# Mutants of a minibinder against a TFIIEalpha/SarR/Rpc3 HTH domain-containing protein

The target was a TFIIEalpha/SarR/Rpc3 HTH domain-containing protein.

Target sequence: MKKLFVKALINVFGMDKEDAVAVARTVENVFDGKEEVEDMSIDKHVRSLFYELHRERLLKLRREEYKKKGKYIRKYYWSFNYEAIREEAYREHKEDEYRIYHRLPESAWLVHSYTT

Starting binder: SIIEPPYERLKARMRSILRRVIAGESISDDEKDFVVFNLGEEIIEMPDDEARATVRRNLREFGLSDAEADRFMAKIDAQGAETLDALYQVVDSL

This is the structural model for those sequences.
Amino acid sequence: MKKLFVKALINVFGMDKEDAVAVARTVENVFDGKEEVEDMSIDKHVRSLFYELHRERLLKLRREEYKKKGKYIRKYYWSFNYEAIREEAYREHKEDEYRIYHRLPESAWLVHSYTT
Amino acid sequence: SIIEPPYERLKARMRSILRRVIAGESISDDEKDFVVFNLGEEIIEMPDDEARATVRRNLREFGLSDAEADRFMAKIDAQGAETLDALYQVVDSL
Repeated sequence: MKKLFVKALINVFGMDKEDAVAVARTVENVFDGKEEVEDMSIDKHVRSLFYELHRERLLKLRREEYKKKGKYIRKYYWSFNYEAIREEAYREHKEDEYRIYHRLPESAWLVHSYTT
Repeated sequence: SIIEPPYERLKARMRSILRRVIAGESISDDEKDFVVFNLGEEIIEMPDDEARATVRRNLREFGLSDAEADRFMAKIDAQGAETLDALYQVVDSL
């Protein structure tokens, strides 16, 4: 799974391999072999990364509601989206049907859309 | 490019969504969940007065003005419930 996740990160975000490996290590260390991790247990900067991965479907977010001390509470849990990771890792680059011009794919827009 | 801080992107997105909440505009189910886990999870175990103060502080951290934070908190207060329940009610109504 780690090699597929690294390849998915490269394909989706346009990051180089060294950065993709570092991101994958960070995410996998948070999971620590678990199937799910509670959102509240994650450092806020790492959580921001998780949200970016979720927007690209590489992670899933599950909501759980339950009653605690007479109150209904919503908690959120992260998991890998293995199907989407596999799909993106094996996706042929869409240089294109129309691209004799060899333009880069628009997936780069996600990498460049930070705050401006 | 990937060295830009993801936290600044999170704050900008929260700011955008919260302004639509203040305006009473519809937000998607994903955006409702985004607001709830960024404002609501931290306060689950808090006494209500602390919870209310924490929500307002976080609104300011996301970059809302004092006036905008006041308008958001007015929506919370109008629910007539404790802060966490009020947050859920405000978000779910959109």

All structures were modeled, and every effect on binding is a prediction that no experiment has checked.

## Phe34 to Arg and Glu41 to Gln

Mutating Phe34 to Arg and Glu41 to Gln, both in binder helix 2, was predicted to weaken binding. Arg34 still lay against target Tyr51 and hydrogen-bonded to its backbone, but binder Arg13 lost that tyrosine. Gln41 gave up packing with target Asp39 and Met40 and a hydrogen bond to the Tyr76 backbone. Either mutation could have been responsible, and the starting design remained the incumbent.

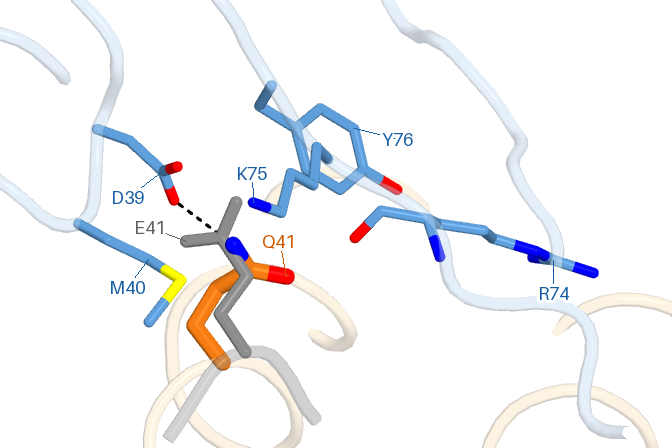
Glu41 (gray) to Gln (orange), with target residues including Asp39, Met40 and Tyr76 in blue. Throughout, dashed lines are the polar contacts of just the one model drawn; the description keeps to bonds found in a majority of the models.

## Glu4 to Arg and Arg9 to Glu

Reversing charges in helix 1, Glu4 to Arg and Arg9 to Glu, was computed to be highly unfavorable. Glu4 had had no steady partner, whereas Arg9 had formed a salt bridge with target Glu52. The mutant could not be placed reliably on the target, leaving the cause uncertain.

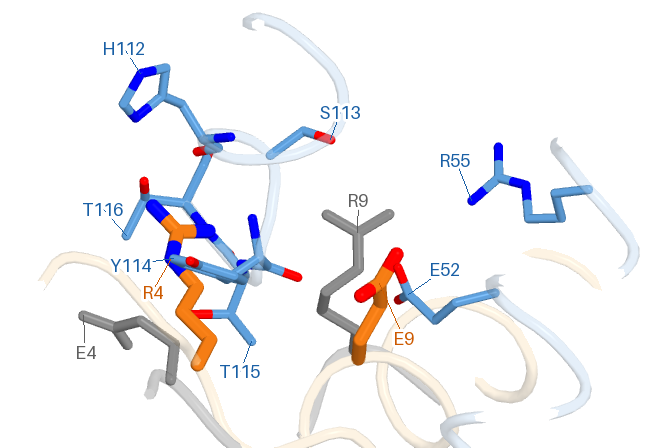
Arg9 to Glu and Glu4 to Arg, overlaid on the earlier pose, with target Glu52, Arg55 and Tyr114.

## Arg9 to Tyr

Arg9 to Tyr alone was expected to reduce affinity greatly. Again no dependable binding geometry emerged. Tyrosine cannot form the salt bridge to target Glu52, on which this particular incumbent may have relied.

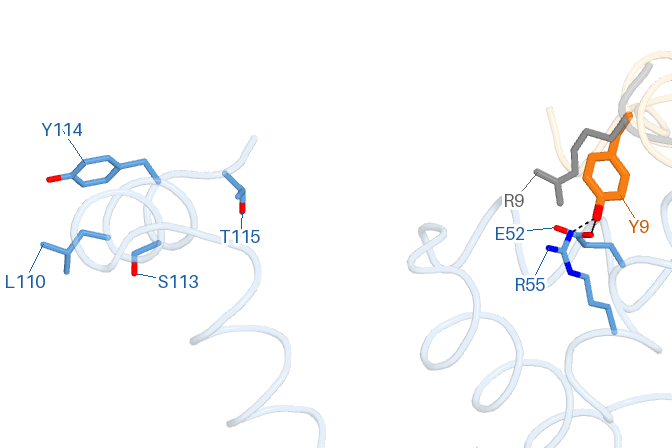
Arg9 to Tyr, with target Glu52, Arg55 and Tyr114.

## Arg9 to Ser and Glu41 to Leu

The mutant combining Arg9 to Ser with Glu41 to Leu was predicted to bind far worse. It removed the charge facing target Glu52 and put a hydrocarbon where glutamate had hydrogen-bonded to the target's Tyr76 backbone. Its placement was too uncertain to interpret.

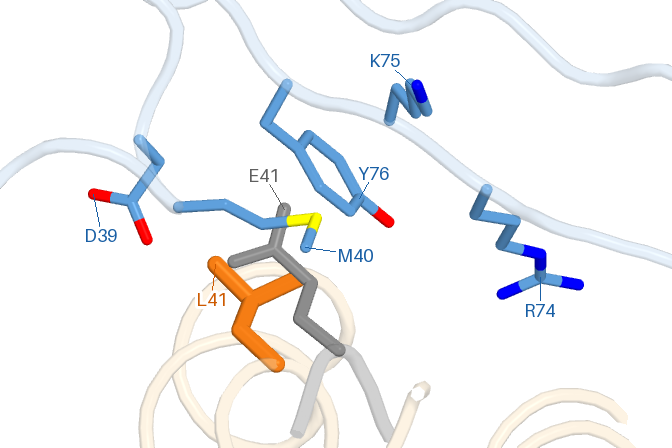
Glu41 to Leu, with target Asp39, Met40 and Tyr76.

## Phe34 to Met

Phe34 to Met was predicted to stabilize the complex, and this mutant became the incumbent. Methionine retained the contact with target Tyr51, while binder Phe37 gained packing against target Arg47 and binder Asp33 lost its salt bridge to target Arg63. A flexible nonpolar chain may have let helix 2 settle better than the rigid ring had.

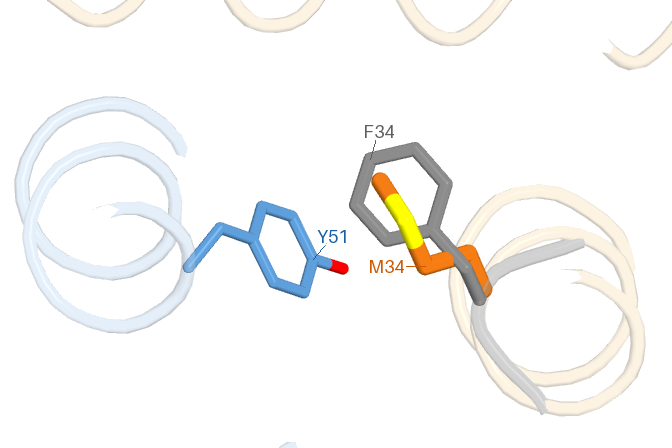
Phe34 to Met beside target Tyr51, with the old binder overlaid on the new pose.

## Pro6 to Val and Phe37 to Leu

Together, Pro6 to Val and Phe37 to Leu were expected to enhance affinity, and both were carried forward. In helix 1, Val6 added target Glu52 to proline's contacts with Ser48 and Leu49. In helix 2, Leu37 kept target Tyr76 but traded Arg47, Tyr51 and Leu61 for Asp39. New salt bridges joined binder Arg13 to target Glu52 and binder Glu41 to target Arg47, although Glu41 lost its hydrogen bond to the target backbone. Neither mutation could be credited separately.

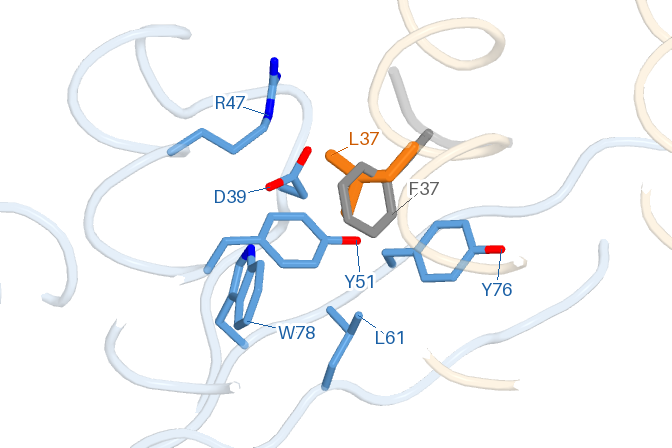
Phe37 to Leu among target Asp39, Arg47, Tyr51, Leu61 and Tyr76.

## Arg9 to Ser and Arg13 to Asn

Arg9 to Ser with Arg13 to Asn was computed to be roughly neutral and was not adopted. The salt bridges from both arginines to target Glu52 gave way to a hydrogen bond from Ser9, and Asn13 only grazed the target. Relief of repulsion from target Arg55 may have offset the loss.

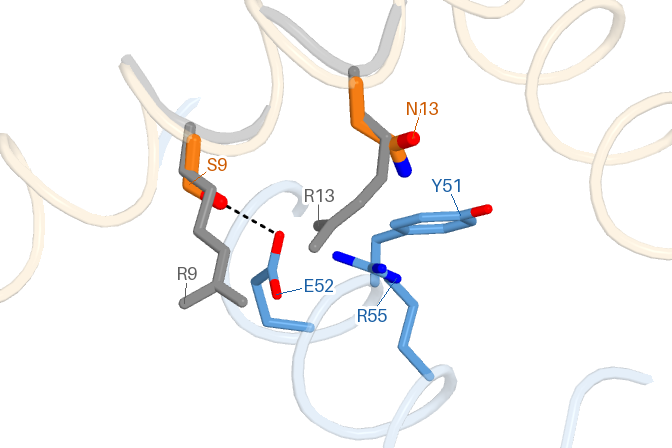
Arg13 to Asn and Arg9 to Ser, with target Tyr51, Glu52 and Arg55.

## Arg9 to Asp and Val36 to Glu

Predicted binding hardly changed with Arg9 to Asp and Val36 to Glu, so the incumbent stood. Asp9 faced target Glu52 with a like charge. Where Val36 had simply rested on target Tyr76, Glu36 also hydrogen-bonded to it and formed salt bridges with target Arg63 and Arg74. Gains on helix 2 plausibly balanced a penalty on helix 1.

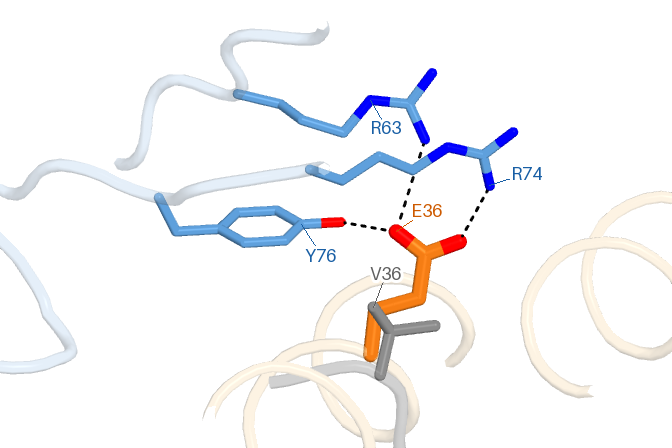
Val36 to Glu, with target Arg63, Arg74 and Tyr76.

## Leu37 to Ile

Leu37 to Ile was predicted to strengthen binding and was retained. Isoleucine stayed against target Tyr76 but left Asp39 for Arg47 and Tyr51. Binder Asn38 gained a hydrogen bond to that Tyr51, and binder Val6 and Tyr7 reached target Trp109 and Lys44, respectively. Branching nearer the backbone apparently suited this site, where an aromatic ring and arginine's long stem offer better nonpolar partners than aspartate does.

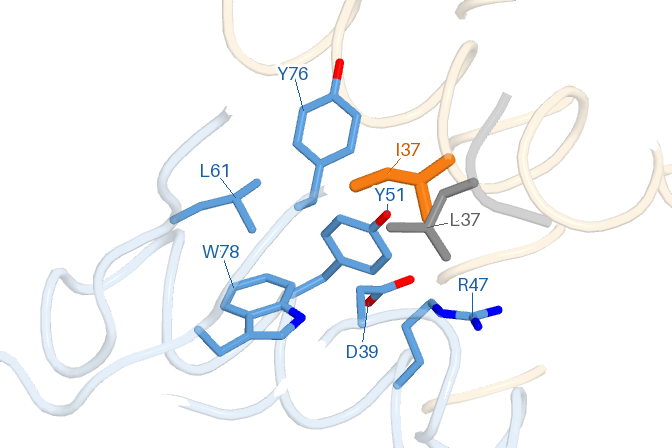
Leu37 to Ile among target Asp39, Arg47, Tyr51 and Tyr76.

## Tyr88 to Asp

In helix 5, Tyr88 to Asp was predicted to destabilize the complex. Tyrosine had lain against Arg74, in a target strand, and hydrogen-bonded to its backbone. Aspartate kept contact but exchanged that bond for a salt bridge. The charge pair seemingly could not replace tyrosine's reach and hydroxyl group.

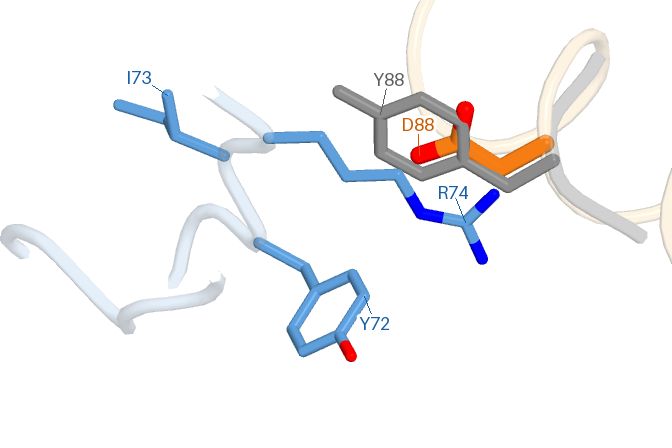
Tyr88 to Asp, with target Tyr72, Ile73 and Arg74.

## Val6 to Pro

Reverting Val6 to Pro left the expected affinity about the same, and valine stayed. Proline still touched target Ser48 and met Ala108 instead of Trp109. Some neighboring helix 1 contacts lapsed, suggesting that they were dispensable in this background.

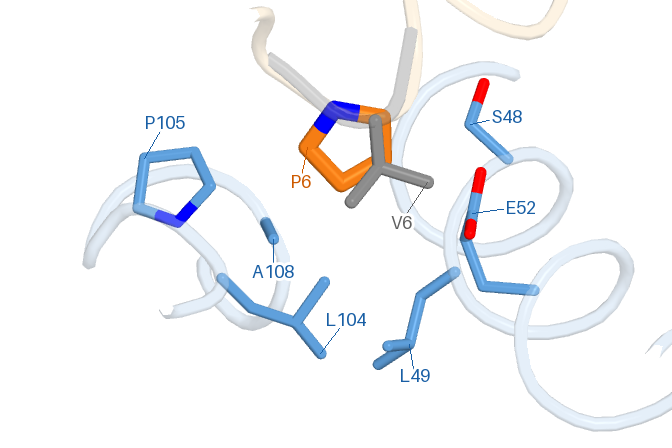
Val6 to Pro near target Ser48 and Ala108, with the old binder overlaid on the new pose.

## Val6 to Ser

Val6 to Ser was computed to make little difference and was set aside. Serine lost target Trp109 but hydrogen-bonded to Ser48 and touched Glu52, perhaps an even exchange of nonpolar for polar contact.

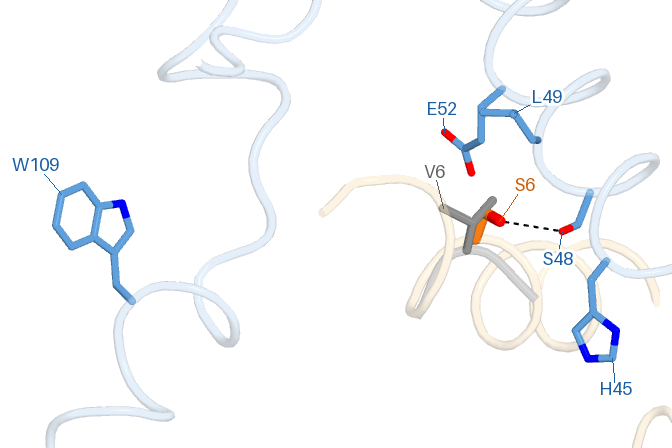
Val6 to Ser, with target Ser48, Glu52 and Trp109.

## Asp33 to Ile and Tyr88 to Glu

A large reduction in affinity was expected for Asp33 to Ile with Tyr88 to Glu. Ile33 still met target Tyr76 but could not keep aspartate's hydrogen bond to it. Glu88, like Asp88, paired with the charge of target Arg74 and lost the bond to its backbone. Losing both hydrogen bonds probably loosened the hold on this strand, though each mutation's share was unresolved.

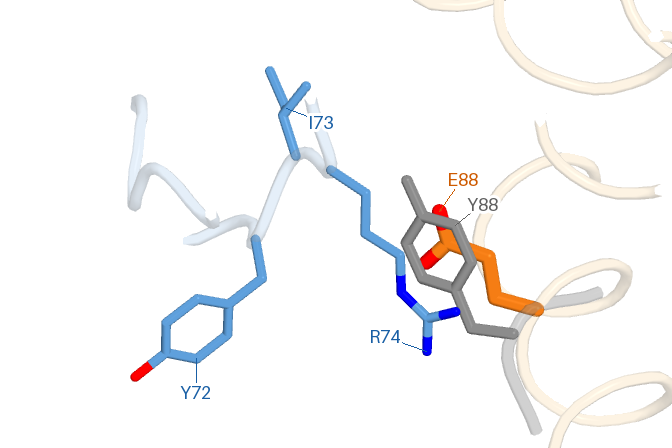
Tyr88 to Glu, with target Tyr72, Ile73 and Arg74.

## Val6 to Ala and Ile44 to Gln

The mutant bearing Val6 to Ala and Ile44 to Gln was predicted to bind about as well as the incumbent, which was kept. Ala6 touched target Ser48 but no longer Trp109. In helix 2, Gln44 kept target Ile73 and lost Met40, possibly compensating through a hydrogen bond to the Arg74 backbone.

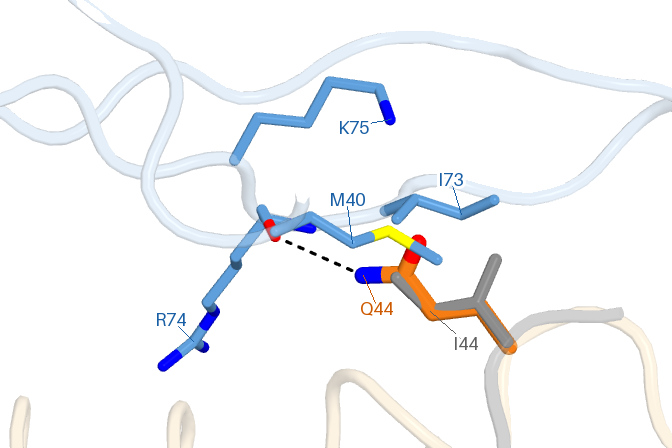
Ile44 to Gln, with target Met40, Ile73 and Arg74.

## Glu82 to Asp

Shortening a loop side chain, Glu82 to Asp, was computed to be essentially neutral, and glutamate remained. Both acids formed a salt bridge with target Lys71, whose flexibility probably accommodated either length.

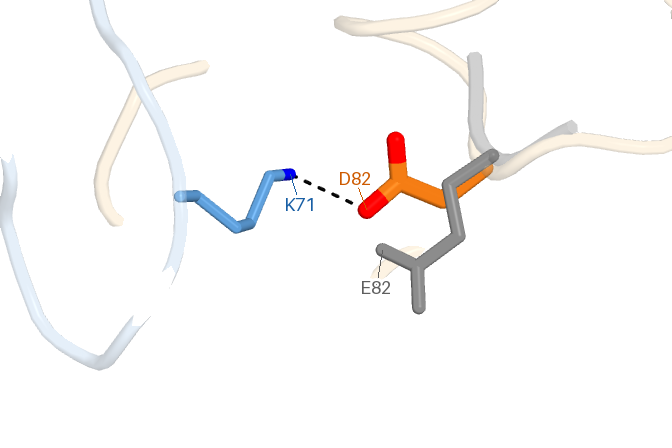
Glu82 to Asp beside target Lys71.

## Arg13 to Ala

Arg13 to Ala had no appreciable effect on predicted binding and was not retained. Alanine forfeited the salt bridge to target Glu52 and most contact with Arg55. Arginine's attraction to the former may have been largely canceled by repulsion from the latter.

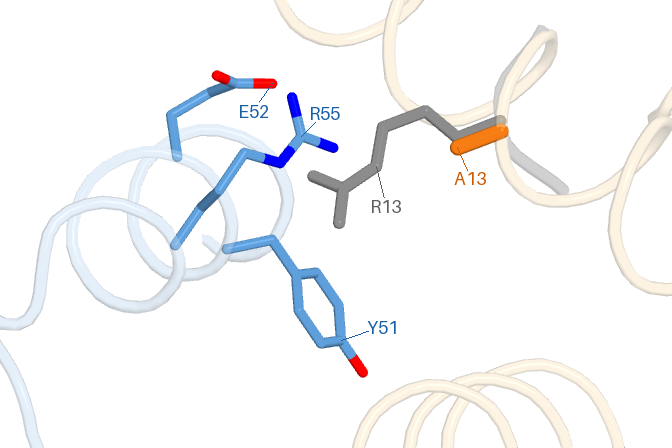
Arg13 to Ala, with target Tyr51, Glu52 and Arg55.

## The final design and the target's preferences

The best design overall carried Pro6 to Val, Phe34 to Met and Phe37 to Ile. It had a confidently modeled interface and was predicted to bind far better than the start.

Final binder: SIIEPVYERLKARMRSILRRVIAGESISDDEKDMVVINLGEEIIEMPDDEARATVRRNLREFGLSDAEADRFMAKIDAQGAETLDALYQVVDSL

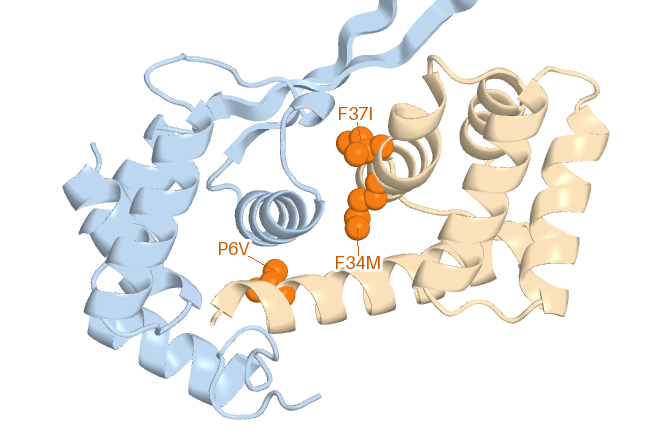
The final complex, with the target pale blue, the binder pale orange and the side chains that differ from the start as orange spheres.

The predictions favored aliphatic side chains where binder helix 2 met target Arg47, Tyr51 and Tyr76: methionine over phenylalanine at 34, and isoleucine over leucine at 37. Along the target strand they favored binder Tyr88, bonded to the Arg74 backbone, and disfavored an acid in its place despite the added salt bridge. They also supported keeping binder Asp33 and Glu41 and avoiding arginine at 34, although that evidence came only from double mutants.

On helix 1, arginine was the safest choice at 9, opposite target Glu52: every mutant of the starting design that lacked it was predicted to bind far worse, though a later incumbent tolerated serine or aspartate there alongside a second mutation. Elsewhere the predictions allowed the binder latitude, accepting various small residues at 6, alanine at 13 and either acid at 82.